Binder design against a phasin domain-containing protein

The target was a phasin domain-containing protein from Chlamydiota.

Target sequence: MEPVNPNQPPSYNQEFNQSVELFAKSFQGYQEAGFDAQKRQYEKVMNESLTIMKQAAGAMVNSHLQNLRNQLSDDLGKYMQHPDASTKAKIQEDINQLRNSSH

Starting binder: SAELDREVDALLDAAADEYLERVAPGASPEERERRRRQLVARAREEVRREFAEFLAYVAEIYGGEMTPSARRFLVRDSFLGAISQ

Predicted complex (target, then binder):
Amino acid sequence: MEPVNPNQPPSYNQEFNQSVELFAKSFQGYQEAGFDAQKRQYEKVMNESLTIMKQAAGAMVNSHLQNLRNQLSDDLGKYMQHPDASTKAKIQEDINQLRNSSH
Amino acid sequence: SAELDREVDALLDAAADEYLERVAPGASPEERERRRRQLVARAREEVRREFAEFLAYVAEIYGGEMTPSARRFLVRDSFLGAISQ
Repeated sequence: MEPVNPNQPPSYNQEFNQSVELFAKSFQGYQEAGFDAQKRQYEKVMNESLTIMKQAAGAMVNSHLQNLRNQLSDDLGKYMQHPDASTKAKIQEDINQLRNSSH
Repeated sequence: SAELDREVDALLDAAADEYLERVAPGASPEERERRRRQLVARAREEVRREFAEFLAYVAEIYGGEMTPSARRFLVRDSFLGAISQ
């Protein structure tokens, strides 16, 4: 039985899961924002969420979650250059895959 | 709880400051403080509500507490939503 360490940091699984949800919420906000300054702030939240996902997946040594997170990051980059319906749909699918693969 | 409300309020002040830094970087200290108070007052009720909803969602779906990162980012996002209306 593995020893219990009462000073362990918060669950990396929880960090990953909550960052996925915050990304999803911020992506919705970005699409609905009426001003560039608001869009840039939502973009900041999305990028910070991606950073936390990367750190958490790395700490868990979970290459599958790392790959899915990298796919989402790449798709966001494409969307920022050329916002279109197909890239938006791909981001939504990436989010769904992350939700189904994380726990 | 009063402790949670104080944390949310502090995060909300920070979110409003970050926003004003981008939209009004040349504002005087007095104008910035006045605008920050107005934005915070507009957003407080909705931000507290969304925070409580996200807290409940995390507890229900993932079985945990909001992480410090999630608390900061949720308040920032909710603030932006509140002032966009």

All structures and effects on binding described here were computational predictions, and none was measured.

1. Changing aspartate 77 to phenylalanine, in the binder's third helix, ranked worse than the starting design. The aspartate had formed a salt bridge with target Lys25 and a hydrogen bond with target Ser26. The ring lay against both, and against target Tyr42, but could make neither bond, which probably explained the loss.

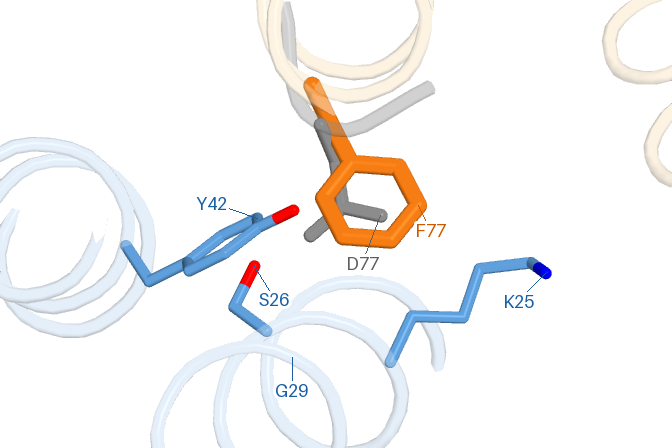
Aspartate 77 (gray) to phenylalanine (orange), with target Lys25, Ser26 and Tyr42 in blue. Here and below, any dashes link polar atoms that lie close in one sampled model; the description keeps to bonds found in a majority of the models.

2. With glycine 64 changed to leucine, in the loop between the binder's second and third helices, predicted binding was far weaker. Glycine had only grazed target Gln14, and the edited binder could not be placed reliably. A bulky, nonpolar side chain may have fitted poorly beside this polar patch.

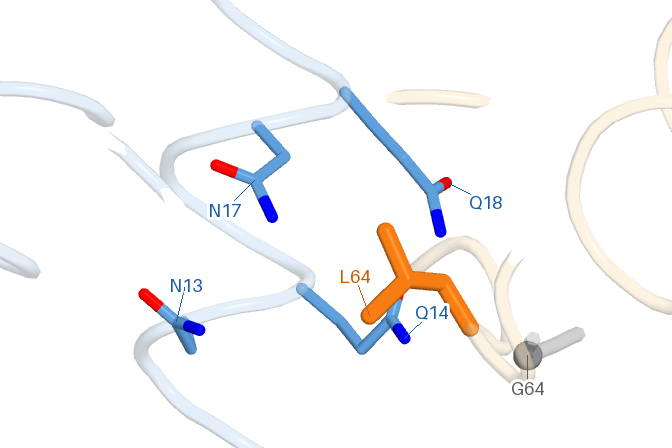
Glycine 64 to leucine, laid onto the earlier design's pose, with target Asn13, Gln14, Asn17 and Gln18.

3. The edit of glutamate 18 to valine, in the binder's first helix, came out far behind in the prediction. The glutamate had made only marginal contact with target Gln41 and Lys44, yet without it the binder's position became uncertain. The contacts did not explain so large an effect.

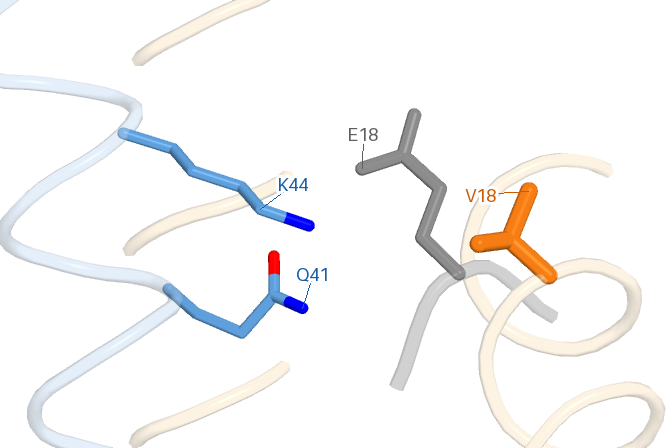
Glutamate 18 to valine, near target Gln41 and Lys44.

4. Editing tyrosine 57 to asparagine, in the binder's second helix, ranked far worse. The tyrosine had rested against target Glu21, and no dependable arrangement of the complex emerged after the edit. Asparagine was probably too short to preserve that contact.

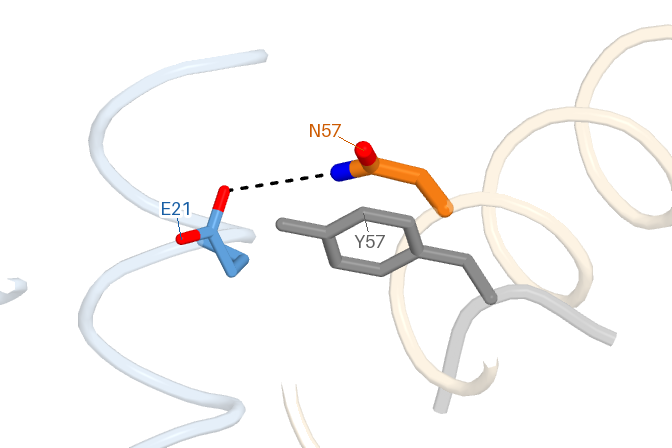
Tyrosine 57 to asparagine, with target Glu21.

5. Changing glycine 64 to serine ranked better, and this design became the incumbent. Serine settled against target Gln14 and hydrogen-bonded to target Gln18. Binder Thr67 also reached target Pro10, while binder Tyr62 lost a backbone hydrogen bond to target Gln14. A small polar side chain seemed to suit this loop position, adding a bond without leucine's bulk.

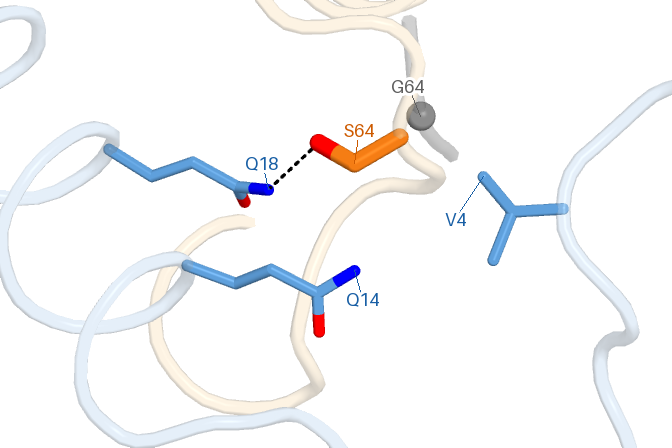
Glycine 64 to serine, with target Gln14 and Gln18.

6. Alanine 70 to valine, in the binder's third helix, fell far behind the new incumbent in the prediction. Both residues sat against target Gln18, so the contacts offered no explanation. Valine's branched side chain may have crowded the site or suited the helix less well.

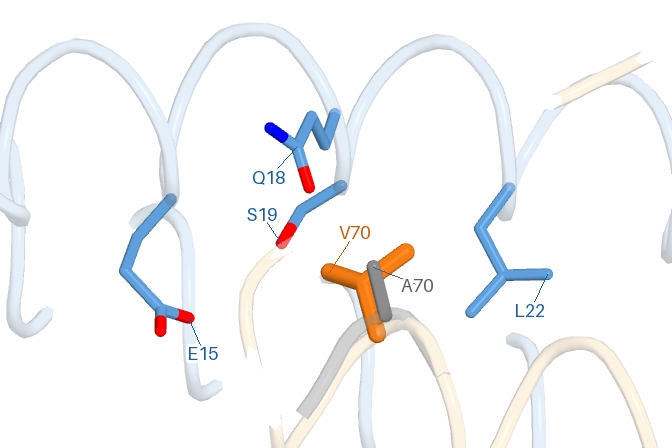
Alanine 70 to valine, among target Glu15, Gln18, Ser19 and Leu22.

7. Predicted binding weakened sharply on changing threonine 67 to serine in the binder's loop. Threonine had touched target Pro10, Gln14 and Glu15 and shared a backbone hydrogen bond with target Gln18. The serine design had no trustworthy placement. Since serine keeps the hydroxyl, the missing methyl group probably mattered for packing or loop shape.

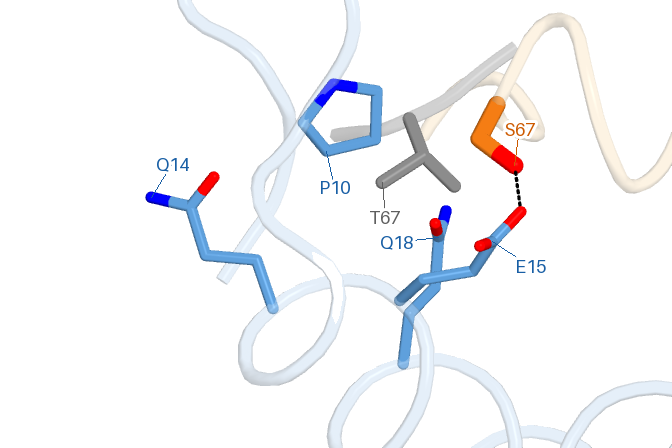
Threonine 67 to serine, with target Pro10, Gln14, Glu15 and Gln18.

8. Leucine 80 to phenylalanine, in the binder's third helix, ranked far worse. Leucine had nestled against target Gln41 and Tyr42, whereas the edit left the docking unresolved. Both side chains are hydrophobic, which suggested that the larger, flat ring was a poor match in shape.

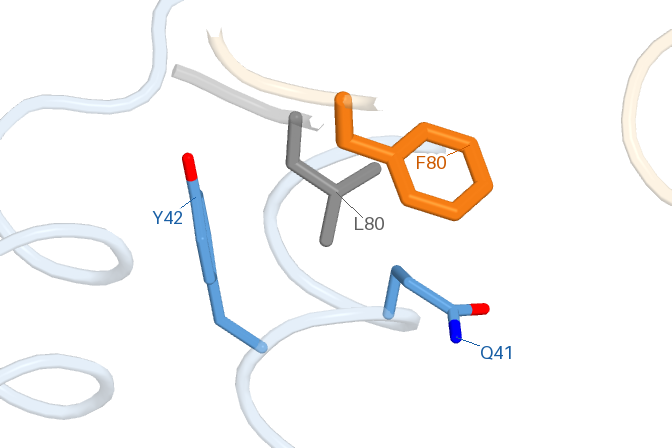
Leucine 80 to phenylalanine, beside target Gln41 and Tyr42.

9. Changing leucine 74 to glycine, also in the third helix, made predicted binding much weaker. Leucine had covered target Leu22 and Lys25, and the edited binder found no convincing position. Glycine removed that hydrophobic surface and may also have loosened the helix.

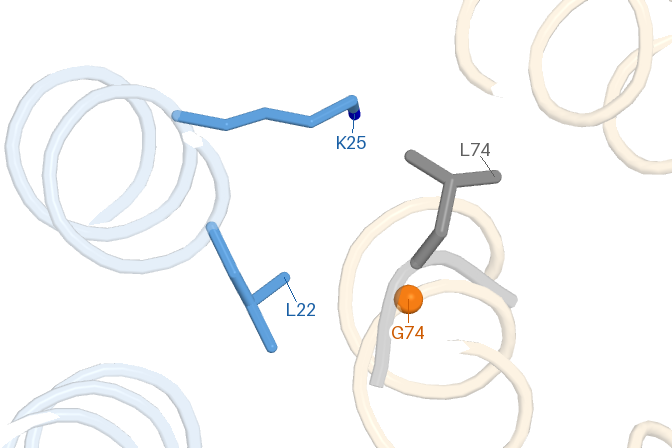
Leucine 74 to glycine, with target Leu22 and Lys25.

10. Glycine 81 to histidine, near the end of the binder's third helix, ranked level with the incumbent and was not kept. Both residues made a backbone hydrogen bond with target Tyr42. That bond needs no particular binder side chain, which may be why histidine was tolerated without helping.

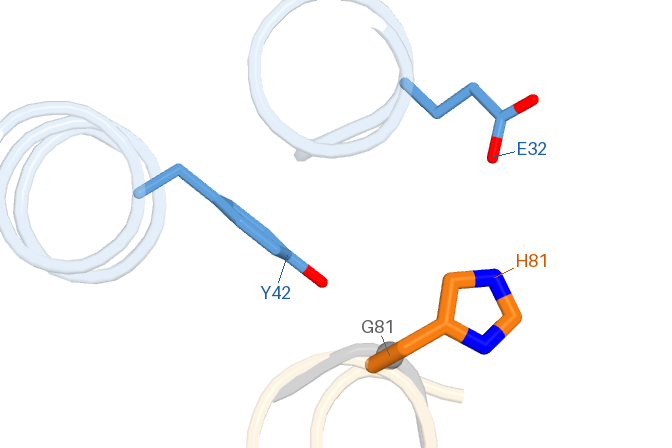
Glycine 81 to histidine, near target Glu32 and Tyr42.

11. The edit of tyrosine 57 to phenylalanine came out far behind in the prediction. In the incumbent, this second-helix tyrosine hydrogen-bonded to target Glu21. Without the hydroxyl, the binder shifted and the ring met target Gln41, Tyr42 and Val45 instead. Binder Ser69 gained a hydrogen bond to target Glu15, but binder Ser64 and Asp77 lost theirs to target Gln18 and Ser26. The hydroxyl appeared to help hold the whole interface in register.

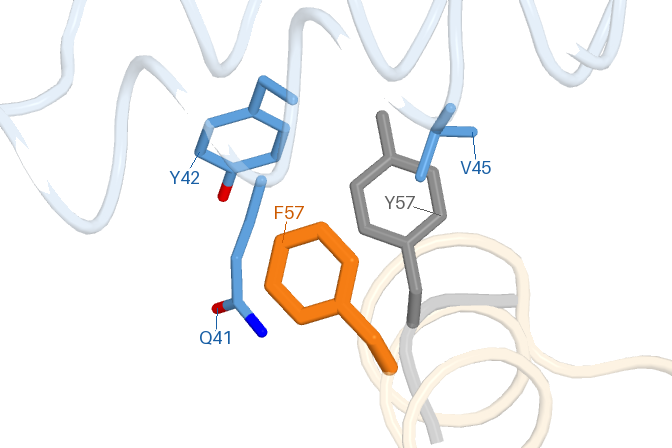
Tyrosine 57 to phenylalanine, with the old binder laid onto the new pose beside target Gln41, Tyr42 and Val45.

12. Tyrosine 62 to threonine, late in the binder's second helix, ranked far worse. Tyrosine had spanned target Asn17, Glu21 and His103, with a hydrogen bond to the glutamate, while threonine reached only the asparagine. Other contacts rearranged: binder Ile61 met target Glu21, but binder Phe54 left target Leu22. The shorter side chain probably could not deliver its hydroxyl to the same place.

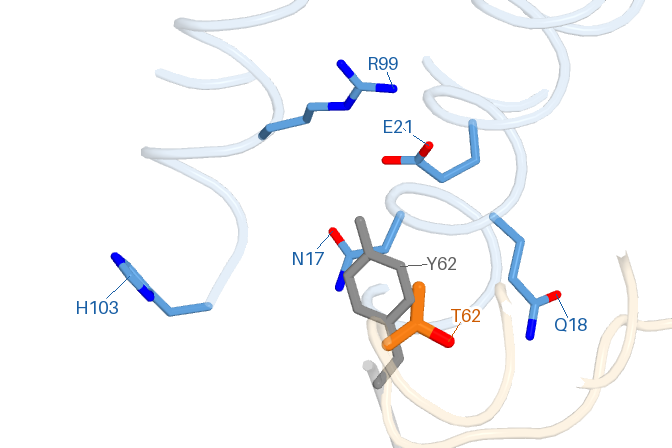
Tyrosine 62 to threonine, with target Asn17, Glu21 and His103.

13. Predicted binding was stronger after changing arginine 22 to glutamate in the binder's first helix, and the edit joined Ser64 in the incumbent. Arginine had lain against target Gln41 and Lys44, close to the lysine's positive charge. Glutamate instead formed a salt bridge with target Arg40, so the reversal likely replaced repulsion with attraction. Binder Phe73 also gained contact with target Val45.

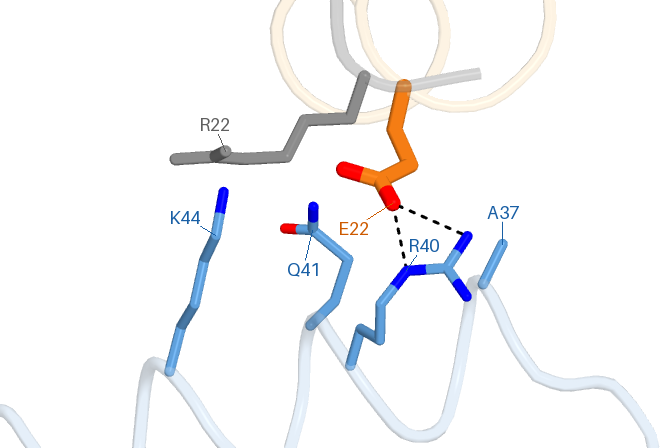
Arginine 22 to glutamate, with target Arg40, Gln41 and Lys44.

14. Phenylalanine 73 to alanine, in the binder's third helix, came out ahead in the prediction and was carried forward. The ring had contacted target Leu22, Val45 and Glu48, of which alanine retained only the leucine. Meanwhile, binder Ser69 gained a hydrogen bond to target Glu15, and binder Arg72 a salt bridge with target Glu48. Removing bulk may have let the helix seat itself so that these polar pairs could form.

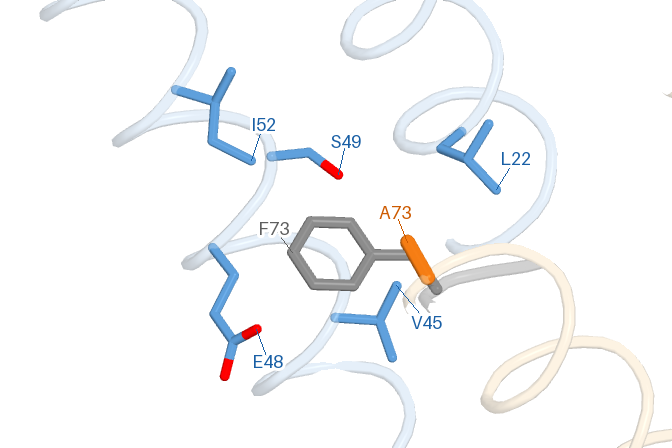
Phenylalanine 73 to alanine, with target Leu22, Val45 and Glu48.

15. Changing arginine 76 to alanine, one turn further along, left predicted binding about the same, and the incumbent stayed. The edit removed a salt bridge with target Glu48 and most of the contact with target Val45. A new salt bridge between binder Glu18 and target Lys44 may have compensated, and binder Arg72 still paired with target Glu48.

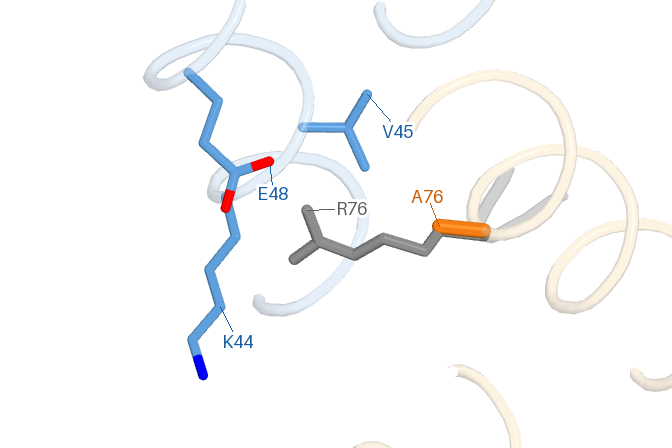
Arginine 76 to alanine, near target Lys44, Val45 and Glu48.

16. Isoleucine 83 to threonine, near the binder's C terminus, ranked worse. Each residue only brushed target Gln38, so local contacts did not account for the result. Elsewhere, binder Glu22 lost its packing against target Arg40, and binder Arg72 its salt bridge with target Glu48, suggesting an indirect effect.

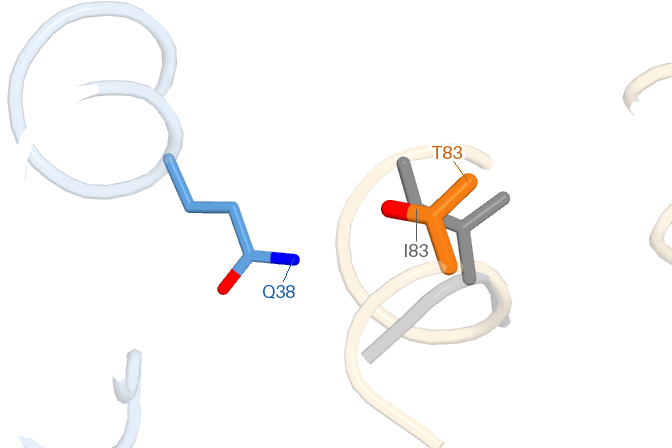
Isoleucine 83 to threonine, near target Gln38.

17. The edit of glutamate 22 to aspartate ranked about even with the incumbent and was not adopted. In the incumbent, the glutamate by then formed salt bridges with both target Arg40 and Lys44, while the shorter aspartate paired only with the arginine. Negative charge seemed to matter more than reach at this first-helix position.

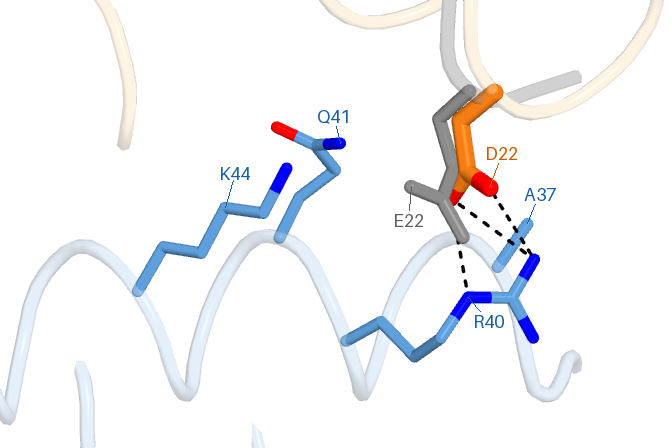
Glutamate 22 to aspartate, with target Arg40 and Lys44.

18. With tyrosine 57 changed to arginine, predicted binding was far weaker. Arginine replaced the tyrosine's packing and hydrogen bond at target Glu21 with a salt bridge, but also approached the like-charged target Arg99. Binder Arg72 and Ala73 lost their respective contacts with target Glu48 and Leu22. A charge pair apparently could not substitute for a neutral ring bearing a hydroxyl.

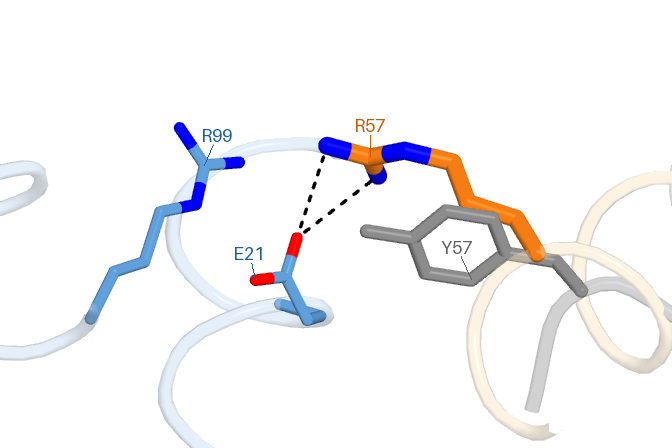
Tyrosine 57 to arginine, with target Glu21 and Arg99.

19. Arginine 72 to glutamate, in the binder's third helix, ranked far worse. The salt bridge with target Glu48 disappeared, and the new glutamate found no consistent partner. Binder Glu22 also lost its packing against target Arg40. Placing one acid near another probably turned attraction into repulsion.

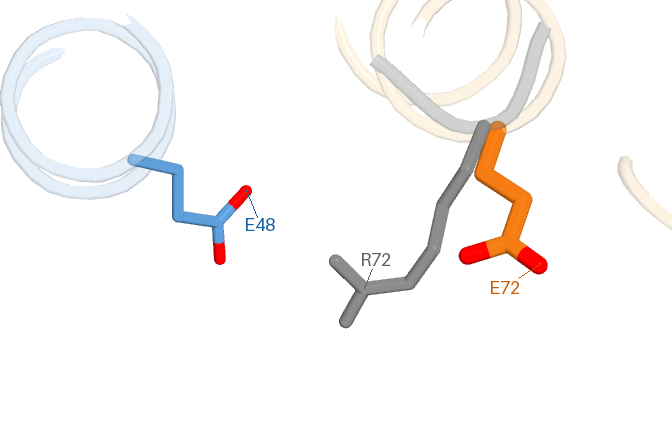
Arginine 72 to glutamate, with target Glu48.

Design 14 was the best overall and ranked far better than the start, with a confidently predicted interface. It combined glycine 64 to serine, arginine 22 to glutamate and phenylalanine 73 to alanine.

Final binder: SAELDREVDALLDAAADEYLEEVAPGASPEERERRRRQLVARAREEVRREFAEFLAYVAEIYGSEMTPSARRALVRDSFLGAISQ

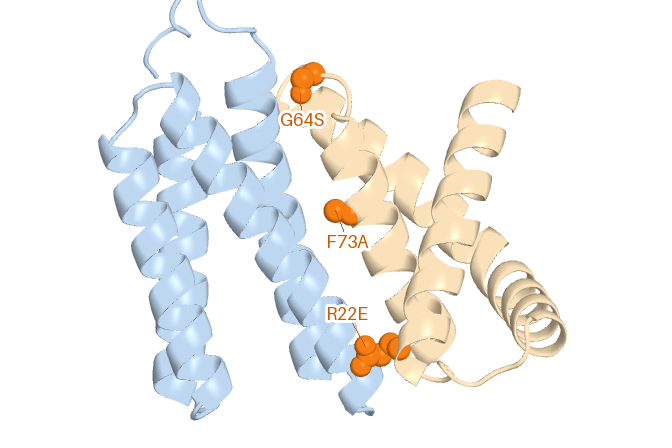
The final complex, with the target in pale blue, the binder in pale orange and the side chains that differ from the start as orange spheres.

The predictions favored a binder that matched the target's charges patch by patch: either acid at position 22 facing target Arg40, Asp77 facing target Lys25 and Ser26, and Arg72 facing target Glu48. Around target Glu21, they favored binder Tyr57 and Tyr62, each supplying both a ring and a hydrogen bond. In the binder's loop, Ser64 and Thr67 suited target Gln14 and Gln18.

Along the binder's third helix, the preferred pattern was leucine at 74 and 80, against target Leu22 and Tyr42 respectively, with alanine at 70 and 73. Binder positions 76 and 81 each tolerated the one edit tried, whereas Glu18 and Ile83 were better retained despite their sparse contacts. The predictions argued against extra bulk at 70, 73 or 80, a large nonpolar residue at 64, trimming 67 or 74, replacing either interface tyrosine, and bringing like charges together.